Q: What surface of the target does the binder cover?

A: The modelled site is a patch of beta strands and an adjoining loop on preprotein translocase subunit SecB. All the structures and binding outcomes here come from prediction rather than measurement.

Q: The SecB sequence is: MEQIKNSEFKFLGYRISKIECIIEDNFGVMSEKINHKINIINNFDSKNSRFVEVVLDISVKTESNSFNFFLQIKGGFEGNSEMDDILFKKLSQQNAPAILFPFARSIITSYTAQANIPPIILPALNFSQSN

The binder is a nanobody that starts as: QVQLVESGGGLVQAGGSLRLSCAASGSLDGILREGWYRQAPGKQRELVAAIAWFDRITYADSVKGRFTLSRDNAKNTVYLQMNSLKPEDTAVYYCNVGKNKDYWGQGTQVTVSS

The two are predicted to dock like this:
Amino acid sequence: MEQIKNSEFKFLGYRISKIECIIEDNFGVMSEKINHKINIINNFDSKNSRFVEVVLDISVKTESNSFNFFLQIKGGFEGNSEMDDILFKKLSQQNAPAILFPFARSIITSYTAQANIPPIILPALNFSQSN
Amino acid sequence: QVQLVESGGGLVQAGGSLRLSCAASGSLDGILREGWYRQAPGKQRELVAAIAWFDRITYADSVKGRFTLSRDNAKNTVYLQMNSLKPEDTAVYYCNVGKNKDYWGQGTQVTVSS
């Protein structure tokens, strides 16, 4: 039922709009849990009902805030004009973040490795339940 | 809220040029489309040119090759360079910004005399 035809829900690309990282002097003094939070925003176009910009705000931090990383990534997605409205919203809320998130994971891992700290790899996430 | 301030309209002879400007202010986060529409007397408002996501530009067939749409992100301003103007380009030109809803400027008159 929910199989997506790639030609009917098109990924147009992404851009990184914000990246911030703060590493405090006490980072690495003791082992700490790393927490992440992801916020998803859908910006639907008033003149094109089959276009959506999907924004992921990703925060990664230690419990003490000795490490604090933020990434905002924006992706553009387009469905064909004949697509059902409910299906387009579902794909925008579930499939679009799932397509966009691996790029964010790669960026965070690469940045942390280049900052000469143990690379942080965000886990696989299931966006089908995050509606 | 988005406020749009248009300028640059006026009277010009056929074959001439005008440059319209639309400066945007207010809540500019989440803008997905910016551009220009026009409405001639007795006609419906029609698209002239728009910049969509990823800077993709669409022009009406009637203006392709003559009009150029551009944006200055530092000034939050969209420009419409109109060259080789024809009497049929005479209309009120409206700046448009698309988010969850449409925002419109007050309109600027462009009159092309033969």

Numbering runs sequentially along each chain, not by an antibody scheme. What do the binder edits L32H and R56V do, in binding loops CDR1 and CDR2?

A: This mutant is predicted to bind more weakly. Leucine gives way to a polar ring, and a positive arginine to a small hydrophobic side chain. Neither the starting nanobody nor the mutant is placed reliably on SecB, so contacts cannot explain the result.

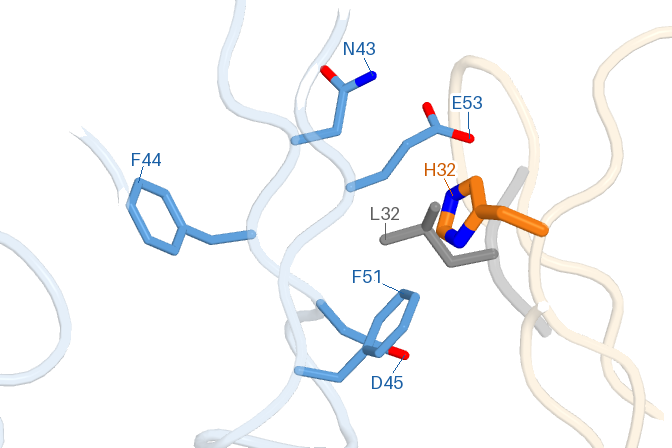
L32H, with the old side chain gray, the new one orange, and SecB residues including Asp45, Phe51 and Glu53 blue. Here and below, any dashes link polar atoms that lie close in one sampled model; only those that persist from model to model count as bonds in the text.

Q: What about D29S and G30M in CDR1?

A: The modelled interaction gets weaker. The pair removes a negative charge and puts a long side chain on a flexible glycine position, but the placement is too uncertain to blame either edit. The parent sequence, meaning the best so far, remains the starting one.

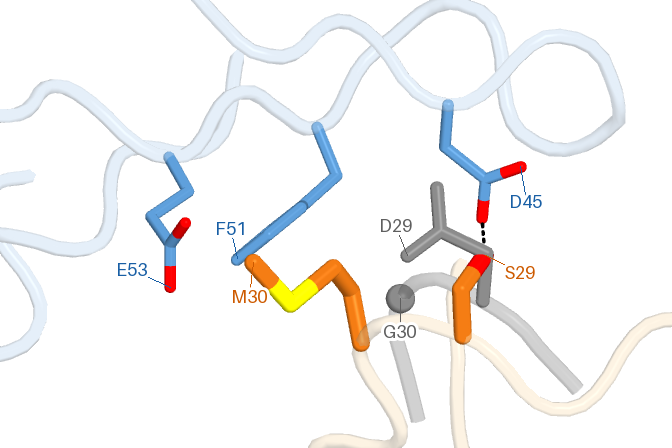
G30M and D29S with SecB Asp45, Phe51 and Glu53, the old binder overlaid on the new pose.

Q: And D29G with F54R in CDR2?

A: That is expected to be a weaker binder. It loses an acid and trades an aromatic ring for a positive charge, with no dependable pose to show which matters.

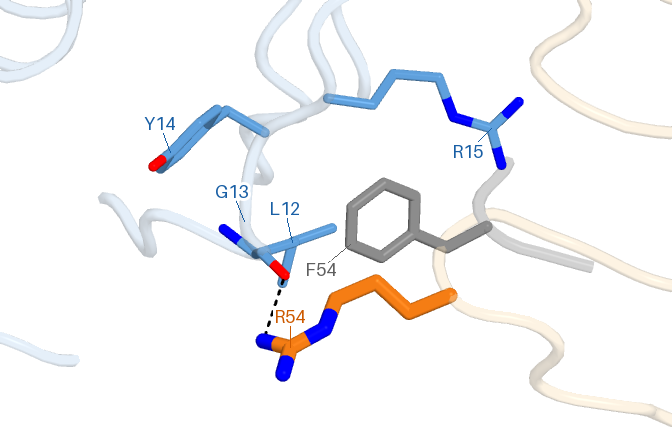
F54R with SecB Leu12, Gly13, Tyr14 and Arg15.

Q: What does L32K do alone?

A: It is predicted to destabilize the complex. Lysine puts a charge where leucine is purely hydrophobic, which may suit this position poorly, though its contacts are unresolved.

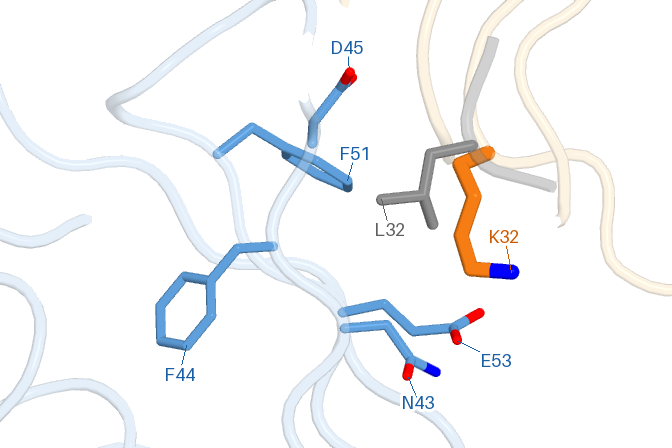
L32K with SecB Asn43, Phe44, Asp45, Phe51 and Glu53.

Q: How about D55N in CDR2?

A: Predicted binding is about the same, and the edit is not kept. Asparagine preserves the shape of aspartate without the charge, so that charge seems to matter little while the binder has no settled position.

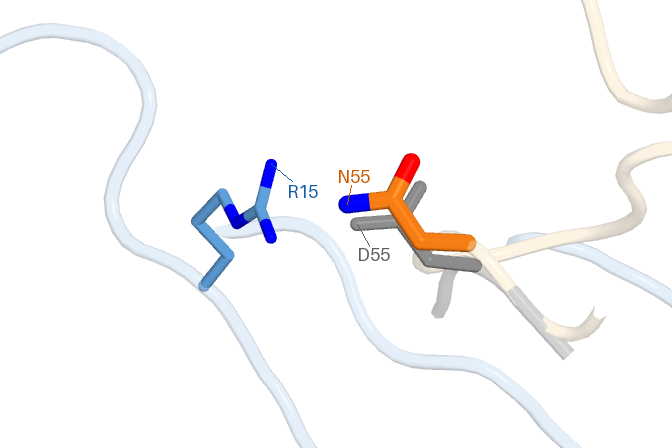
D55N with SecB Arg15.

Q: What happens with L32Y?

A: The mutant is predicted to bind more weakly, again without a trustworthy pose. Since both a large aromatic ring and lysine fall short of leucine, the position may prefer a compact, nonpolar side chain.

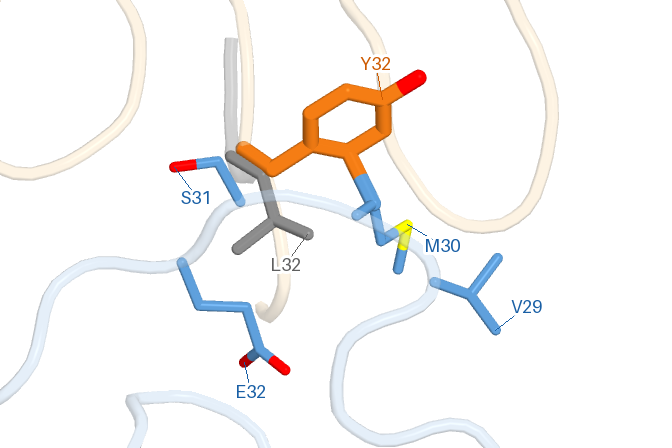
L32Y with SecB Val29, Met30, Ser31 and Glu32, the old binder overlaid on the new pose.

Q: And F54L together with D102M in CDR3?

A: The modelled interaction weakens. Both a ring and an acid become aliphatic side chains, and the uncertain geometry offers no explanation.

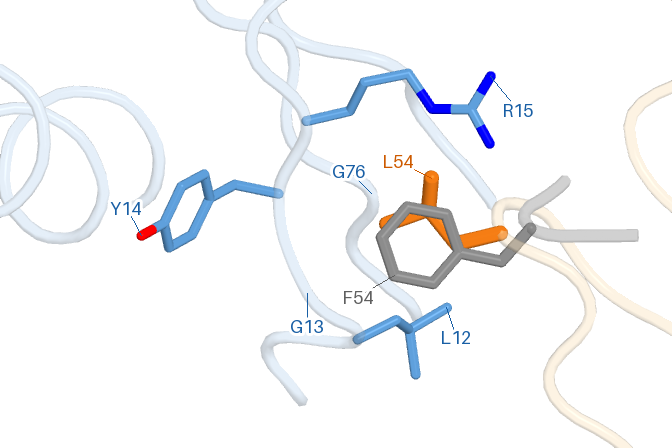
F54L with SecB Leu12, Gly13, Tyr14, Arg15 and Gly76.

Q: What about R33W in CDR1 with F54W?

A: These edits are predicted to destabilize the complex. They add aromatic bulk to both loops and remove a positive charge, yet the extra surface gives the binder no definite seat.

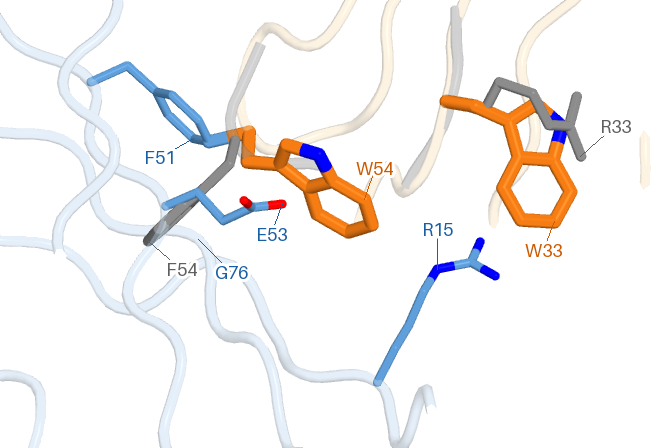
F54W and R33W with SecB Arg15, Phe51, Glu53 and Gly76, the old binder overlaid on the new pose.

Q: How does L32R fare with K101Q in CDR3?

A: It is expected to be a weaker binder. A positive charge in effect moves from CDR3 to CDR1. The result fits the other replacements of binder Leu32, but K101Q may contribute, and the pose stays uncertain.

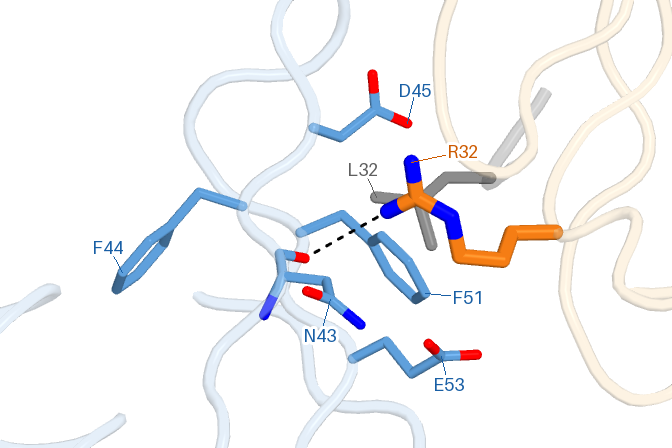
L32R with SecB Asn43, Phe44, Asp45, Phe51 and Glu53.

Q: And R33Q with F54R?

A: This mutant is predicted to bind more weakly. It shifts a positive charge from CDR1 to CDR2 at the cost of a ring, with no reliable contacts to interpret.

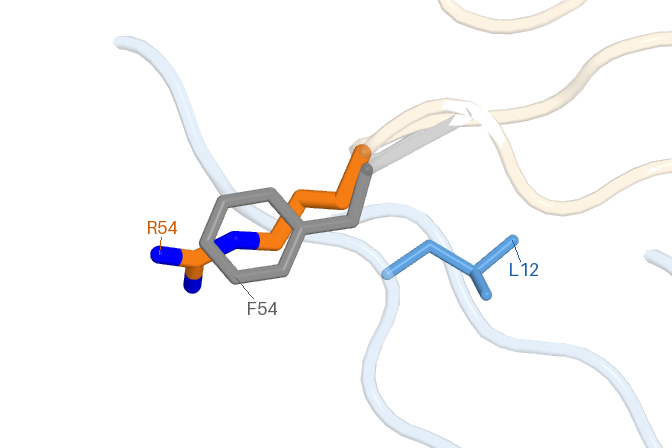
F54R with SecB Leu12, the old binder overlaid on the new pose.

Q: What do W53Y in CDR2 and K101T do?

A: The modelled interaction gets weaker, so the parent sequence is still the original. The aromatic side chain shrinks and a long, charged one becomes short and neutral, but where either sits on SecB is unclear.

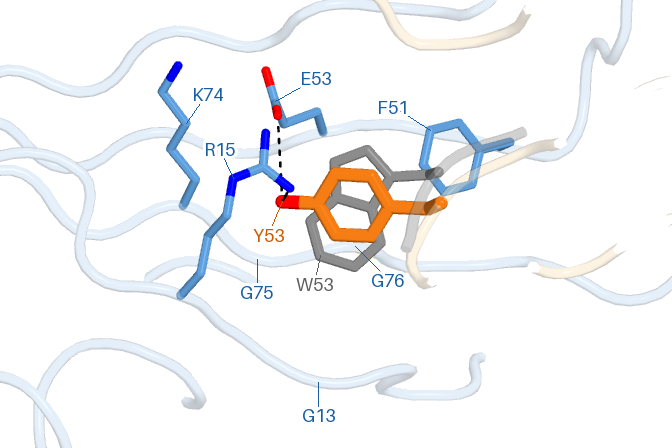
W53Y with SecB residues including Phe51, Glu53, Gly75 and Gly76.

Q: What about R56E with D102E?

A: The pair is predicted to stabilize the complex, and it becomes the parent sequence. The binder now has a pose clear enough to read. Its Glu102 hydrogen-bonds to SecB Ser46 and rests against Lys47 in the target's loop, although it also lies near the like-charged Asp45. Binder Glu56 makes no consistent contact with the target. The longer reach of glutamate at 102 may help, but the charge reversal at 56 could matter too.

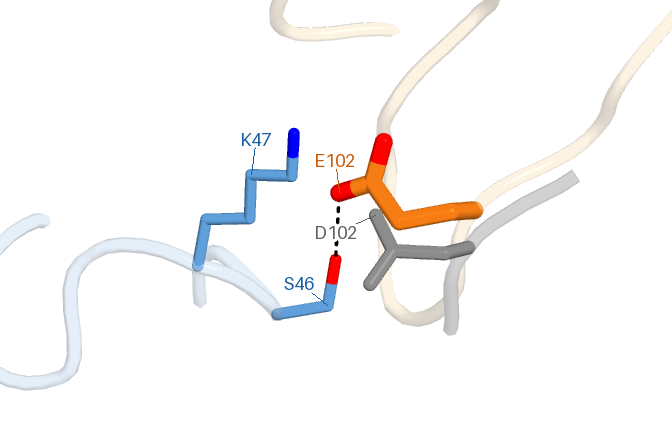
D102E with SecB Ser46 and Lys47.

Q: What does F54M do on that parent sequence?

A: The mutant is predicted to bind more tightly, and the edit is carried forward. Binder Phe54 lies against SecB Gly13, Tyr14 and Arg15. Met54 keeps the packing with Tyr14 and Arg15, and its backbone gains a hydrogen bond to Arg15. A flexible, unbranched side chain may let CDR2 settle better against this strand. Arginine, leucine and tryptophan appear here only alongside other edits on the original sequence, so they are not clean comparisons.

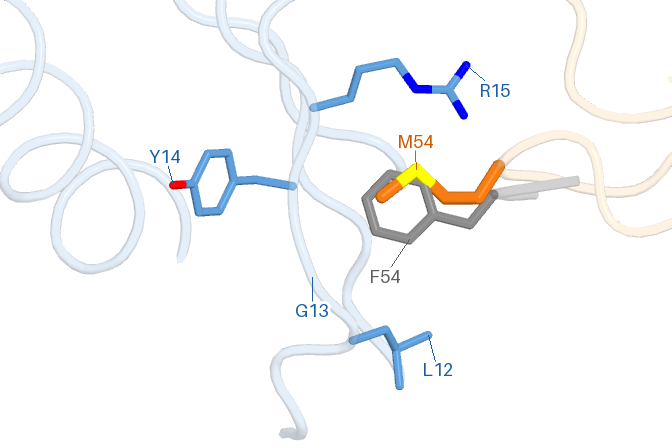
F54M with SecB Leu12, Gly13, Tyr14 and Arg15.

Q: And G30Y in CDR1 with K99S in CDR3?

A: The modelled interaction gets stronger, and both edits join the parent sequence. Binder Gly30 only grazes SecB Asn43, whereas Tyr30 lies against Asn43 and Phe44 and hydrogen-bonds to the Phe44 backbone. Binder position 99 bonds to SecB Ser46 through its backbone, whether it is lysine or serine. Tyrosine, offering both a broad ring and a polar group, looks the likelier contributor, but no mutant separates the edits.

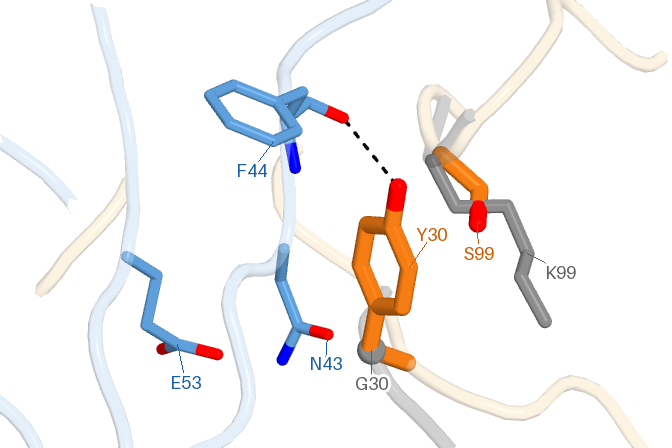
K99S and G30Y with SecB Asn43, Phe44 and Glu53.

Q: How about D29S with A52M in CDR2?

A: This is expected to be a stronger binder, and it becomes the parent sequence. Neither position touches SecB consistently before or after, so contacts do not explain the gain. An indirect effect on loop shape or charge is possible. D29S also occurs in the earlier losing pair with G30M, so it cannot be assumed to help on its own.

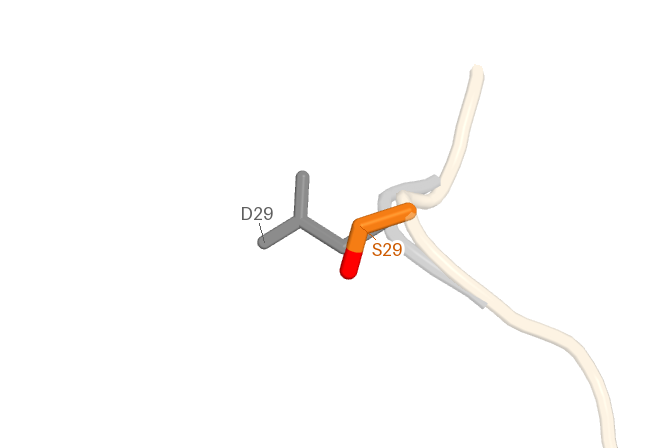
D29S, with no SecB residue near enough to be drawn.

Q: What do R33Y and D55Y do?

A: The mutant is predicted to bind far more weakly, and neither edit is kept. In the parent sequence, binder Arg33 forms a salt bridge with SecB Asp45 and leans on Lys47, while binder Asp55 forms a salt bridge with SecB Arg15. The tyrosines still touch Lys47 and Arg15, but being neutral they cannot preserve the bridges.

Elsewhere, binder Tyr30 loses its packing against SecB Phe44, and binder Ser99 loses its hydrogen bonds to Ser46. A new salt bridge from binder Glu102 to SecB Lys47 does not compensate. The original charge pairs plausibly hold the loops in register. However, D55N makes little difference on the starting sequence, so the loss of Arg33 or the added bulk may matter more than the charge at 55.

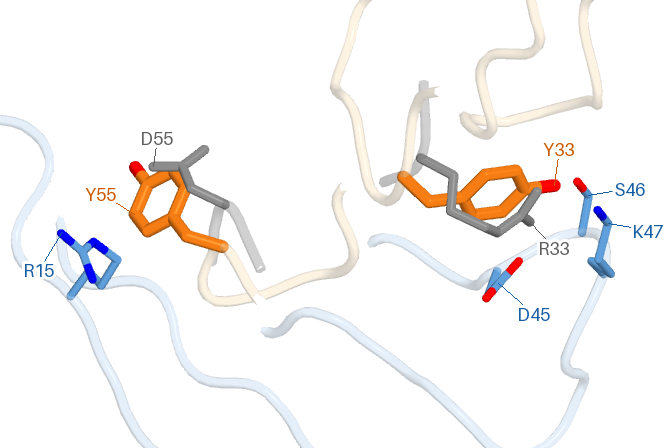
R33Y and D55Y with SecB Arg15, Asp45, Ser46 and Lys47.

Q: Which design comes out best overall?

A: The one carrying D29S, G30Y, A52M, F54M, R56E, K99S and D102E. It is predicted to bind far more tightly than the start, with moderate confidence in the modelled interface.

Its sequence is: QVQLVESGGGLVQAGGSLRLSCAASGSLSYILREGWYRQAPGKQRELVAAIMWMDEITYADSVKGRFTLSRDNAKNTVYLQMNSLKPEDTAVYYCNVGSNKEYWGQGTQVTVSS

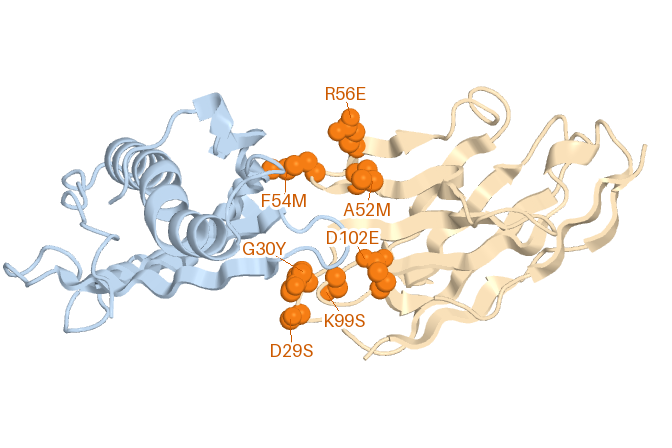
The whole final complex, with SecB pale blue, the binder pale orange, and side chains that differ from the start as orange spheres.

Q: So what does this target want from a binder?

A: On the strands, the predictions favor hydrophobic side chains of the appropriate shape. Binder Leu32 sits against SecB Phe51 and Glu53, as well as Asp45 in the loop. Binder Trp53 covers SecB Leu12, Phe51, Gly75 and Gly76 and hydrogen-bonds to Glu53, while a flexible Met54 lies along the target's Tyr14 and Arg15.

Around the target's loop, they favor hydrogen bonding. Binder Tyr30 packs against SecB Asn43 and Phe44 and bonds to the backbone there. The binder backbone at Ser99 and Lys101, together with Glu102, engages SecB Ser46, and framework Tyr37 bonds to SecB Lys47. Complementary charges complete the interface, with binder Arg33 facing SecB Asp45 and binder Asp55 facing SecB Arg15.

The predictions argue against charged or aromatic replacements for binder Leu32, and most strongly against exchanging Arg33 and Asp55 together for bulky, neutral tyrosines.